Substitutions in an antibody Fv modelled against a GTP-binding protein

The target is a GTP-binding protein from Gammaproteobacteria.

Target sequence: MSLPPHDFPHLVHELPEFRERIRVLQAEDAHFARLYERYLDVSRELHGLGQDGEPLTGQAAVLASRRVHLKGVLYEMLRGD

Starting Fv, numbered sequentially along each chain: VH: EVQLVESGGGLVQPGGSLRLSCAASGFTISNYWMSWVRQAPGKGLEWVATINDDGGEKYYLDSVKGRFTISRDSSKNTLYLQMNSLRAEDTAVYYCAPAPQSLRGYWGQGTLVTVSS VL: DIQMTQSPSSLSASVGDRVTITCKASQNIFEPLAWYQQKPGKAPKTLIYLAEFLQTGVPSRFSGSGSGTDFTLTISSLQPEDFATYFCLQFLLPPYTFGQGTKVEIK

Structure prediction before any mutation:
């Protein structure tokens, strides 16, 4: 699977100190890879809603909440806690 | 060692006020979403309030909105719950904990609030 | 508001049994679901977060599964220390809501 498109933020951009560990876990940890894919999907969808010019609505609030929770788990896995 | 210690509970009359404190050690509470959860005697768990990591968003159970205020003091590493206009239905053990999206699964031991004439 | 319905409300089981507890959401909540264990007179303990991830220090006999509306906590081989009340919590959108709890009792 290729890296995500350039048109939305991705985890490496938000957590640059973990660039190498993100690459390793994505390749070697199935749980991390699945969560990372979900994080990318939600991030892409949220970005697309902002591009439509609509205010943050219930759908966007749901996506934002999911993104926060997925990022939180990915971060804790990266810390190694 | 992660530790959460609640305090400030007690007996209070309806309409009264209490401020609960949750002193944290072993982690910095401003890095996490923090919650208050309560449990009435013999009943299940009920979420009360959550504050996000930068303090910019606060969420409340509908029945406590306008009466309770969640806050924190980062310099004291302490979470607070200001409870005003207390009612008998607010009687419970109140726990503090990092919100579920944190991998920190530690809860305090709780502080009892009794609202009775 | 999102309602969480646990079933069963109680069950009796023997040491070594496989125990399954379910939690049903009134609407799609995707992944933000947690499971907690509580013993009498004690604070709750986090078991599972985001439906499937085991909290550090929780025995591997505990597992979580599901997404959307139907979620399951499984104890593969019940141990004496597992007799407790179990709660699910959705944390997709406020107000965050717990299930009513499932009491697991010794048979």
């Amino acid at each position: 699977m290729s890296l995500p498109p350039h048109d939305f933020p991705h985890l490496v951009h938000e957590l640059p100190e973990f660039r190498e560990r993100i690459r390793v876990l994505q390749a070697e940890d199935a749980h991390f890879a699945r969560l990372y894919e979900r994080y990318l999907d939600v991030s892409r969808e949220l970005h697309g809603l902002g591009q439509d010019g609509e205010p943050l609505t219930g759908q966007a609030a749901v996506l934002a909440s999911r993104r926060v929770h997925l990022k939180g788990v990915l971060y804790e896995m990266l810390r190694g806690d | 060692e992660v530790q959460l210690v609640e305090s400030g509970g007690g007996l209070v009359q309806p309409g009264g006020s209490l401020r609960l404190s949750c002193a944290a050690s072993g982690f910095t509470i401003s890095n996490y979403w923090m919650s208050w959860v309560r449990q009435a005697p013999g009943k299940g768990l009920e979420w009360v309030a959550t504050i996000n990591d930068d303090g910019g968003e606060k969420y409340y159970l509908d029945s406590v909105k306008g009466r309770f205020t969640i806050s924190r003091d980062s310099s004291k590493n302490t979470l607070y719950l200001q409870m005003n206009s207390l009612r008998a239905e607010d009687t419970a053990v109140y726990y503090c904990a990092p919100a579920p999206q944190s991998l920190r699964g530690y809860w305090g031991q709780g502080t009892l609030v009794t609202v009775s004439s | 508001d999102i309602q969480m319905t646990q079933s069963p409300s109680s069950l009796s089981a023997s040491v070594g049994d496989r125990v399954t507890i379910t939690c049903k959401a009134s609407q799609n909540i995707f992944e933000p679901l947690a499971w907690y264990q509580q013993k009498p007179g004690k604070a709750p303990k986090t078991l599972i977060y985001l439906a499937e991830f085991l909290q550090t220090g929780v025995p591997s006999r505990f597992s979580g599964s599901g997404s959307g509306t139907d979620f399951t906590l499984t104890i593969s081989s019940l141990q004496p220390e597992d007799f407790a009340t179990y709660f699910c919590l959705q944390f997709l959108l406020p107000p965050y809501t717990f299930g009513q709890g499932t009491k697991v009792e010794i048979k």

Every structure and binding outcome here is computed, and none has been checked by experiment.

The first trial combines heavy-chain Y32H/L103N with light-chain L50F. Heavy-chain Tyr32 hydrogen-bonds to target Arg79, heavy-chain Leu103 rests against target Glu76, and light-chain Leu50 touches target Val73. The variant is expected to be a stronger binder and becomes the best design so far. Light-chain Phe50 spreads across target His69, Leu70 and Val73, while both new heavy-chain residues only graze the target. The ring's wider coverage of a largely nonpolar patch is a plausible cause, although no substitution is tested alone.

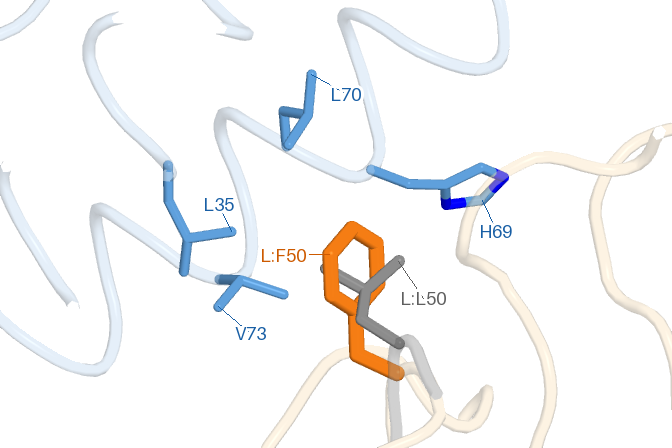
Light-chain L50F, old side chain gray and new orange, with target Leu35, His69, Leu70 and Val73 in blue. Dashes in these pictures mark polar contacts in a single prediction; the discussion ignores those that don't recur across predictions.

The second trial makes heavy-chain N103R and light-chain F50N/F53K. Heavy-chain Asn103 brushes target Glu76 and Asp81, light-chain Phe50 covers the patch just described, and light-chain Phe53 lies against target His31, Leu35, Val73 and Met77. This combination is predicted to diminish binding greatly. No reliable complex emerges, perhaps because polar side chains replace two rings on a hydrophobic surface.

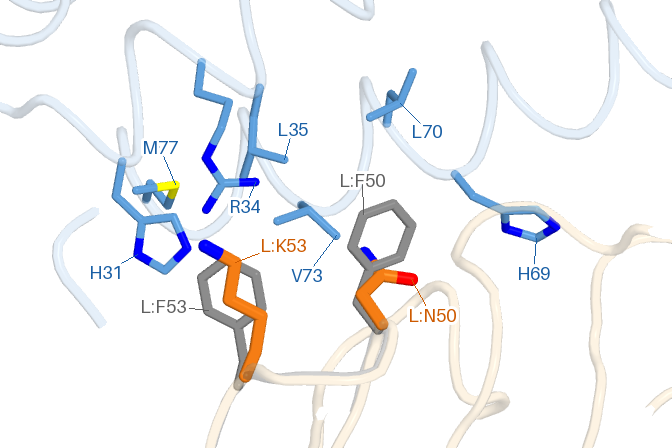
Light-chain F50N/F53K overlaid on the earlier pose, near target Leu35, Leu70, Val73 and Met77.

The third trial pairs heavy-chain S102T with light-chain L92K. The serine touches target Glu76, while the leucine contacts target Ser65 and Arg66 and makes a backbone hydrogen bond to the former. By the model, the variant is far less likely to bind. Its placement is uncertain. Lysine may be repelled by target Arg66, though the branched threonine could also contribute.

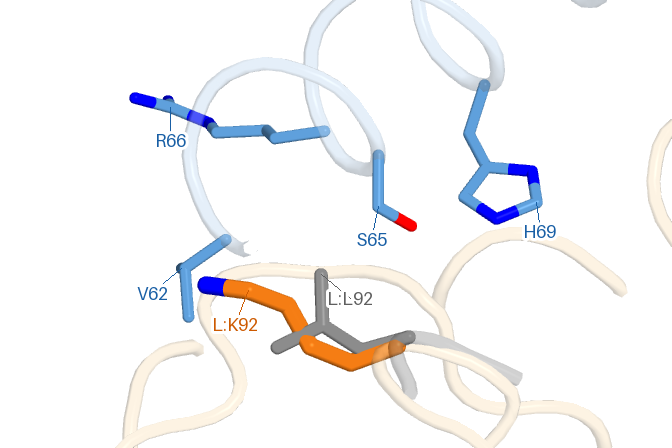
Light-chain L92K overlaid on the earlier pose, near target Val62, Ser65 and Arg66.

In the fourth trial, light-chain P32R replaces a proline that sits against target His69. A much weaker binder is expected. The model cannot place it with confidence, and a long, positive side chain probably fits poorly so near target Arg66.

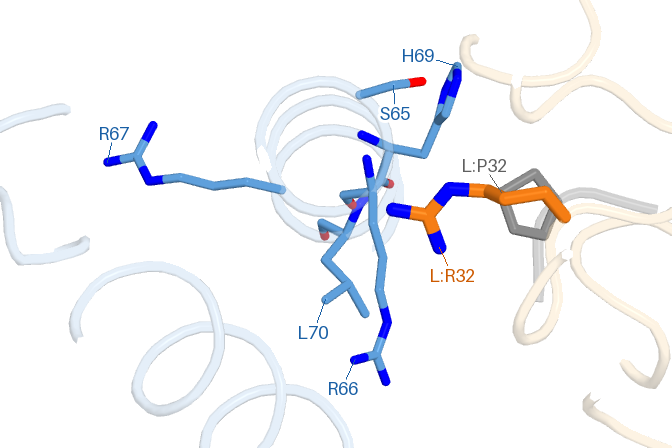
Light-chain P32R overlaid on the earlier pose, near target Arg66, His69 and Leu70.

The fifth trial makes heavy-chain S102A and light-chain E31D/F91L. Heavy-chain Ser102 touches target Glu76, light-chain Glu31 forms salt bridges with target Arg38 and Arg66, and light-chain Phe91 holds target His69 through packing and a backbone hydrogen bond. Predicted binding diminishes sharply. The Fv shifts, and although the aspartate keeps both bridges, the alanine has no stable contact and the leucine lacks the hydrogen bond. Those losses may outweigh the contacts gained elsewhere.

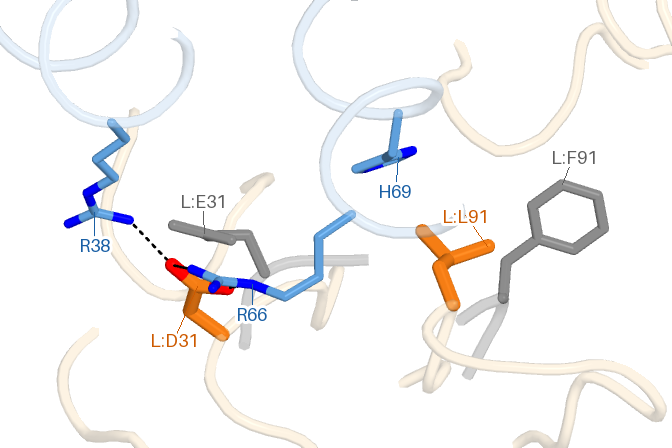
Light-chain E31D/F91L with target Arg38, Arg66 and His69.

The sixth trial, light-chain F30Q, changes a ring lying against target Val62 and Arg66. The model makes this design far less likely to bind. It finds no dependable arrangement, suggesting that glutamine cannot replace a broad nonpolar face over the valine and the arginine's hydrocarbon stem.

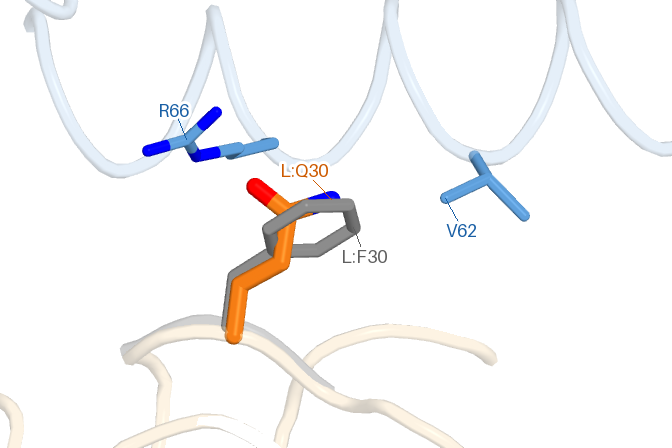
Light-chain F30Q overlaid on the earlier pose, near target Val62 and Arg66.

The seventh trial is light-chain E31L/F50I. The glutamate pairs with target Arg38 and Arg66, and the phenylalanine covers target His69, Leu70 and Val73. Together the substitutions are predicted to diminish binding severely. No convincing complex forms. Leucine cannot make the salt bridges and isoleucine offers less surface than the ring, so either could be responsible.

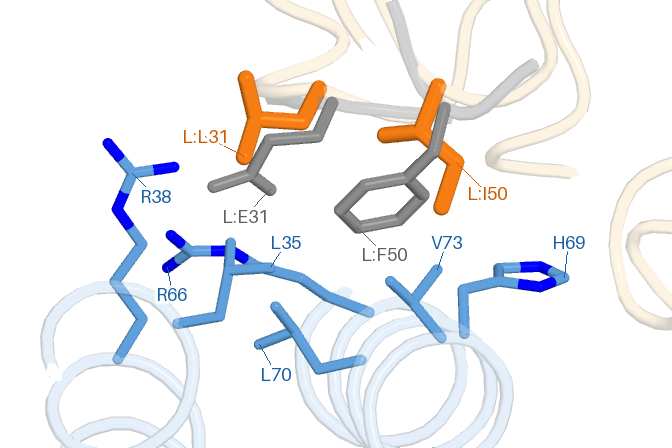
Light-chain E31L/F50I overlaid on the earlier pose, near target Arg38, Arg66, Leu70 and Val73.

In the eighth trial, light-chain E52L replaces a glutamate that forms a salt bridge with target Arg34. The result is expected to be a weaker binder. The leucine finds no lasting partner and the Fv sits differently, so the charge may help orient it.

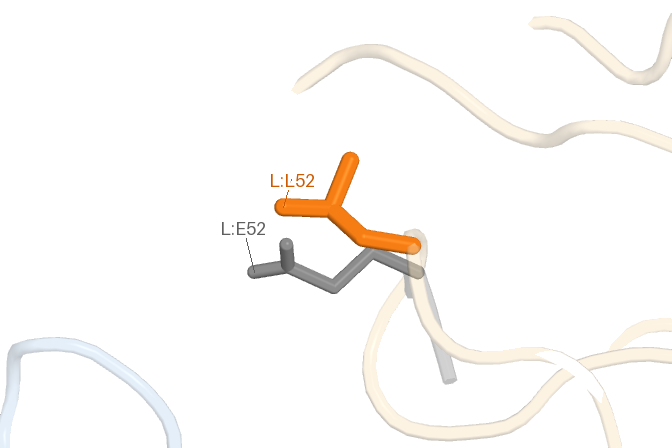
Light-chain E52L, with the earlier binder overlaid on the new pose.

The ninth trial makes light-chain P32V/E52Y/F91D. The proline and phenylalanine both contact target His69, and the glutamate pairs with target Arg34. Binding is far less likely, by the model. With no trustworthy structure to inspect, disturbance around the histidine cannot be separated from loss of the salt bridge.

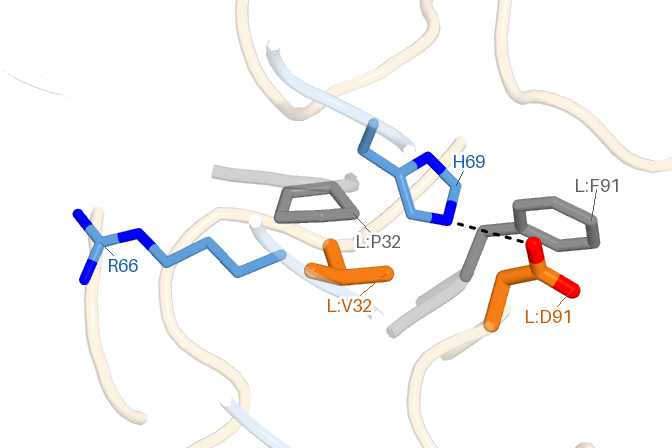
Light-chain P32V/F91D with target Arg66 and His69.

The tenth trial, light-chain F53A, changes the ring that touches target His31, Leu35, Val73 and Met77. It is predicted to diminish binding. Alanine keeps none of those contacts, and although light-chain Tyr49 now reaches target Val73, this apparently does not make up for the uncovered hydrophobic surface.

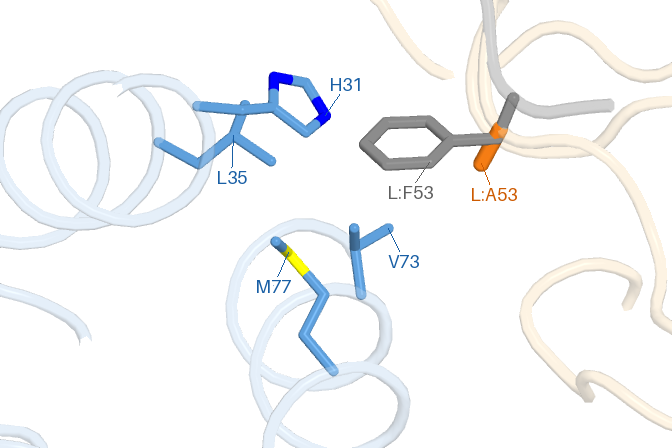
Light-chain F53A with target His31, Leu35, Val73 and Met77.

The eleventh trial is light-chain L93E, at a leucine resting on target Val62. The variant is expected to be a far weaker binder. It has no well-defined position on the target, plausibly because a carboxylate pays to shed water beside a valine and gets nothing back.

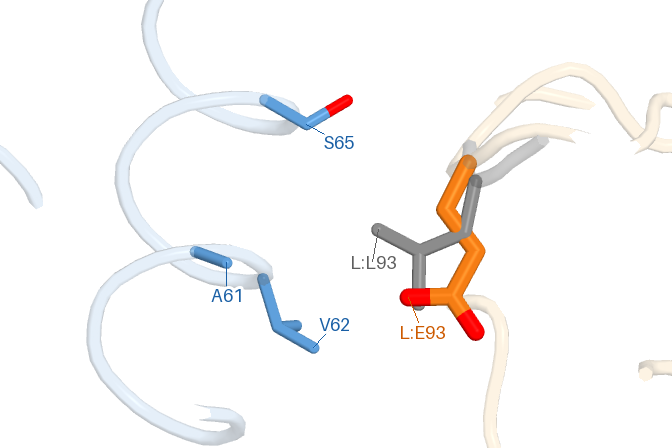
Light-chain L93E overlaid on the earlier pose, near target Ala61, Val62 and Ser65.

In the twelfth trial, light-chain F91Y adds a hydroxyl to the ring beside target His69. This is predicted to boost binding, and the substitution is carried forward. Tyrosine keeps both the packing and the backbone hydrogen bond. Meanwhile heavy-chain Gln101 meets target His69, and heavy-chain Asn103 contacts target Glu76 and hydrogen-bonds to the backbone of target Gly72. The benefit may therefore be indirect, through resettling of the heavy-chain loop.

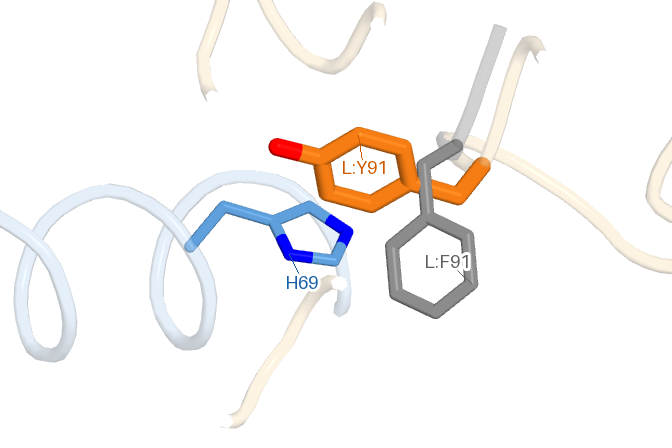
Light-chain F91Y with target His69.

The thirteenth trial, light-chain P32N, returns to the proline against target His69. By the model, it is about as likely to bind as the best design so far, and proline stays. Asparagine adds a hydrogen bond to the histidine, but light-chain Tyr91 loses its own, and light-chain Glu31 loses its bridge to target Arg66. The gain and losses seem to cancel.

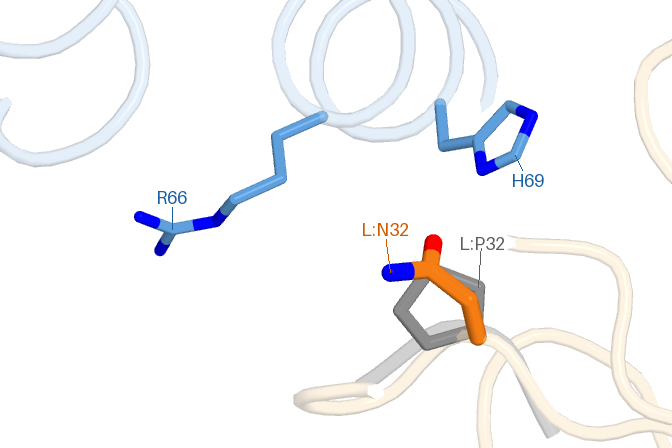
Light-chain P32N with target Arg66 and His69.

The fourteenth trial makes light-chain F30I/F53Y/L92F. Light-chain Phe30 touches target Arg66, light-chain Phe53 covers the patch around target Leu35 and Met77, and the light-chain Leu92 backbone bonds to target Ser65. The expectation is a much weaker binder. No reliable complex is found, so the cause is unclear, but keeping these side chains largely hydrophobic seems insufficient when their shapes change together.

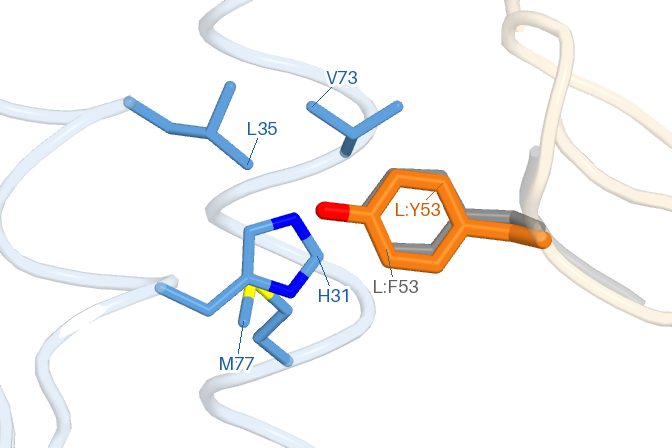
Light-chain F53Y overlaid on the earlier pose, near target His31, Leu35, Val73 and Met77.

The fifteenth trial combines heavy-chain Q101F/R104N with light-chain F50L. Heavy-chain Gln101 touches target His69, heavy-chain Arg104 bridges to target Glu76 while lying near the similarly charged target Arg79, and light-chain Phe50 spans target His69, Leu70 and Val73. The model rates the variant less likely to bind. Neither new heavy-chain residue holds a stable contact, and the leucine misses the histidine. Reduced packing there and the lost salt bridge may both matter.

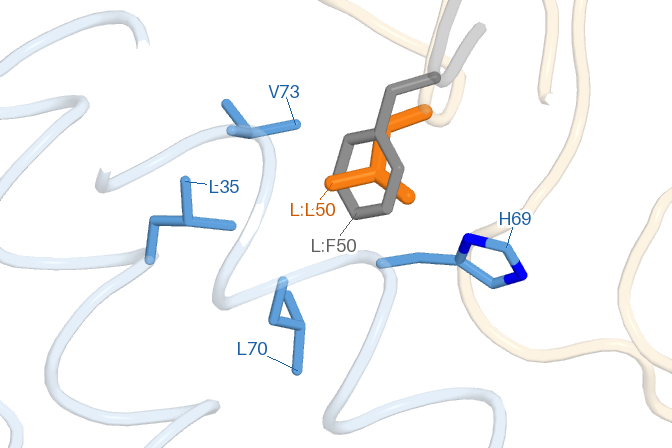
Light-chain F50L with target Leu35, His69, Leu70 and Val73.

The sixteenth trial pairs heavy-chain Q101R with light-chain Y91D. Both old residues lie against target His69, and the tyrosine also bonds to it through the backbone. The pair is expected to give a stronger binder, which becomes the best design so far. Arginine adds a hydrogen bond to the histidine, while aspartate preserves the packing and the backbone bond, so a ring is not essential there. The same aspartate accompanies a large predicted loss in the ninth trial, among different substitutions. Here the two opposite charges may support each other, but neither is tested alone.

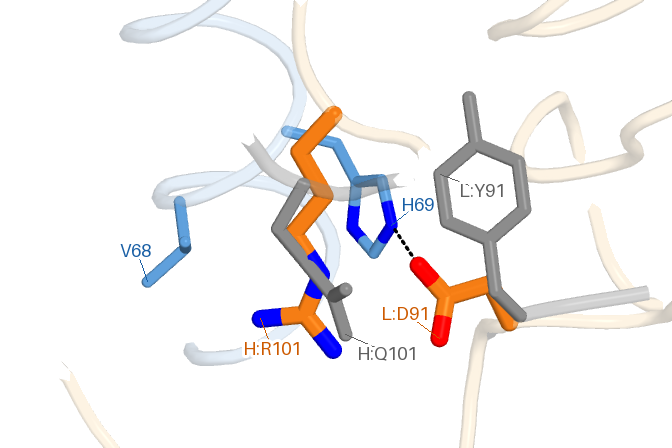
Heavy-chain Q101R and light-chain Y91D with target Val68 and His69.

The seventeenth trial is light-chain P32S/Y49H/F50L. The proline touches target His69, the framework tyrosine touches target Val73, and the phenylalanine contacts both along with target Leu70. These substitutions are predicted to diminish binding greatly. All three new residues still reach the target, with serine hydrogen-bonding to its His69, and light-chain Glu52 gains bridges to target Arg34 and Arg38. However, light-chain Asp91 loses its hold on target His69, and light-chain Phe53 leaves target Val73. Those losses may matter, though the contacts do not readily explain so large a drop.

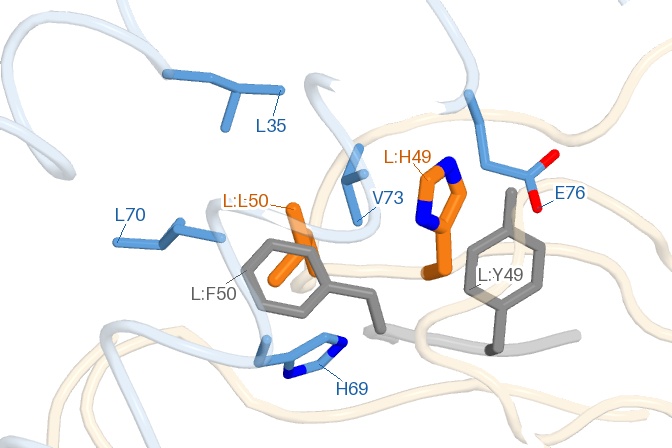
Light-chain Y49H/F50L with target Leu35, His69, Leu70 and Val73.

In the eighteenth trial, light-chain P32E again replaces the proline against target His69. The variant is far less likely to bind, by the model, and has no dependable placement. Since arginine also fares badly here while asparagine is tolerated, length or the burial of a charge is a likelier problem than the sign of that charge.

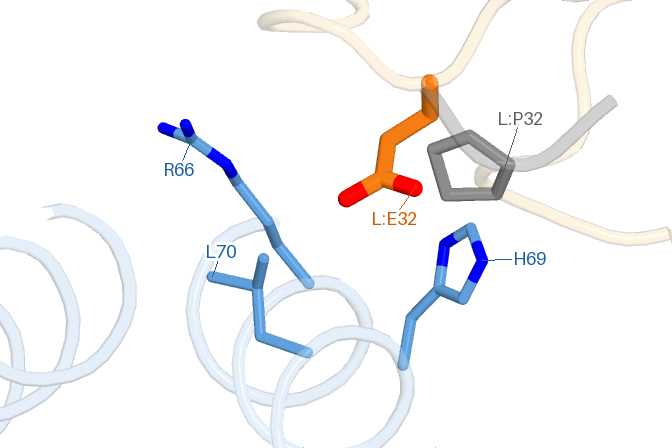
Light-chain P32E with target Arg66, His69 and Leu70.

The best design overall comes from the sixteenth trial and carries heavy-chain Y32H/Q101R/L103N and light-chain L50F/F91D relative to the start. It is expected to be a far stronger binder than the starting Fv, and its interface is modelled with confidence.

Final sequence: VH: EVQLVESGGGLVQPGGSLRLSCAASGFTISNHWMSWVRQAPGKGLEWVATINDDGGEKYYLDSVKGRFTISRDSSKNTLYLQMNSLRAEDTAVYYCAPAPRSNRGYWGQGTLVTVSS VL: DIQMTQSPSSLSASVGDRVTITCKASQNIFEPLAWYQQKPGKAPKTLIYFAEFLQTGVPSRFSGSGSGTDFTLTISSLQPEDFATYFCLQDLLPPYTFGQGTKVEIK

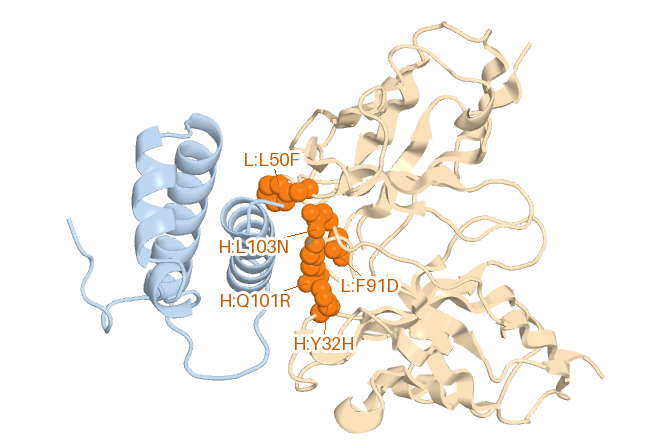
The final complex, with the target pale blue, the binder pale orange and side chains that differ from the start as orange spheres.

The predictions favor a binder that surrounds target His69. Heavy-chain Arg101 and the backbone of light-chain Asp91 hydrogen-bond to it, while light-chain Pro32 and Phe50 press against it. Light-chain position 32 is best kept compact, as proline or asparagine, and light-chain position 91 can be aromatic or, alongside heavy-chain Arg101, aspartate.

Around this centre, the model prefers phenylalanines at light-chain positions 50 and 53 to cover target Leu35, Leu70, Val73 and Met77, and nonpolar light-chain Phe30, Leu92 and Leu93 around target Val62. Acidic light-chain Glu31 suits target Arg38 and Arg66, and light-chain Glu52 appears worth keeping although its salt bridges come and go. Small polar heavy-chain Ser102 and Asn103 meet target Glu76.

The predictions argue against long charged side chains at light-chain position 32, polar or charged replacements at light-chain positions 30 and 93, and trimming away the ring at light-chain position 53. They also suggest that extra salt bridges at the edge do not compensate for a looser hold on target His69.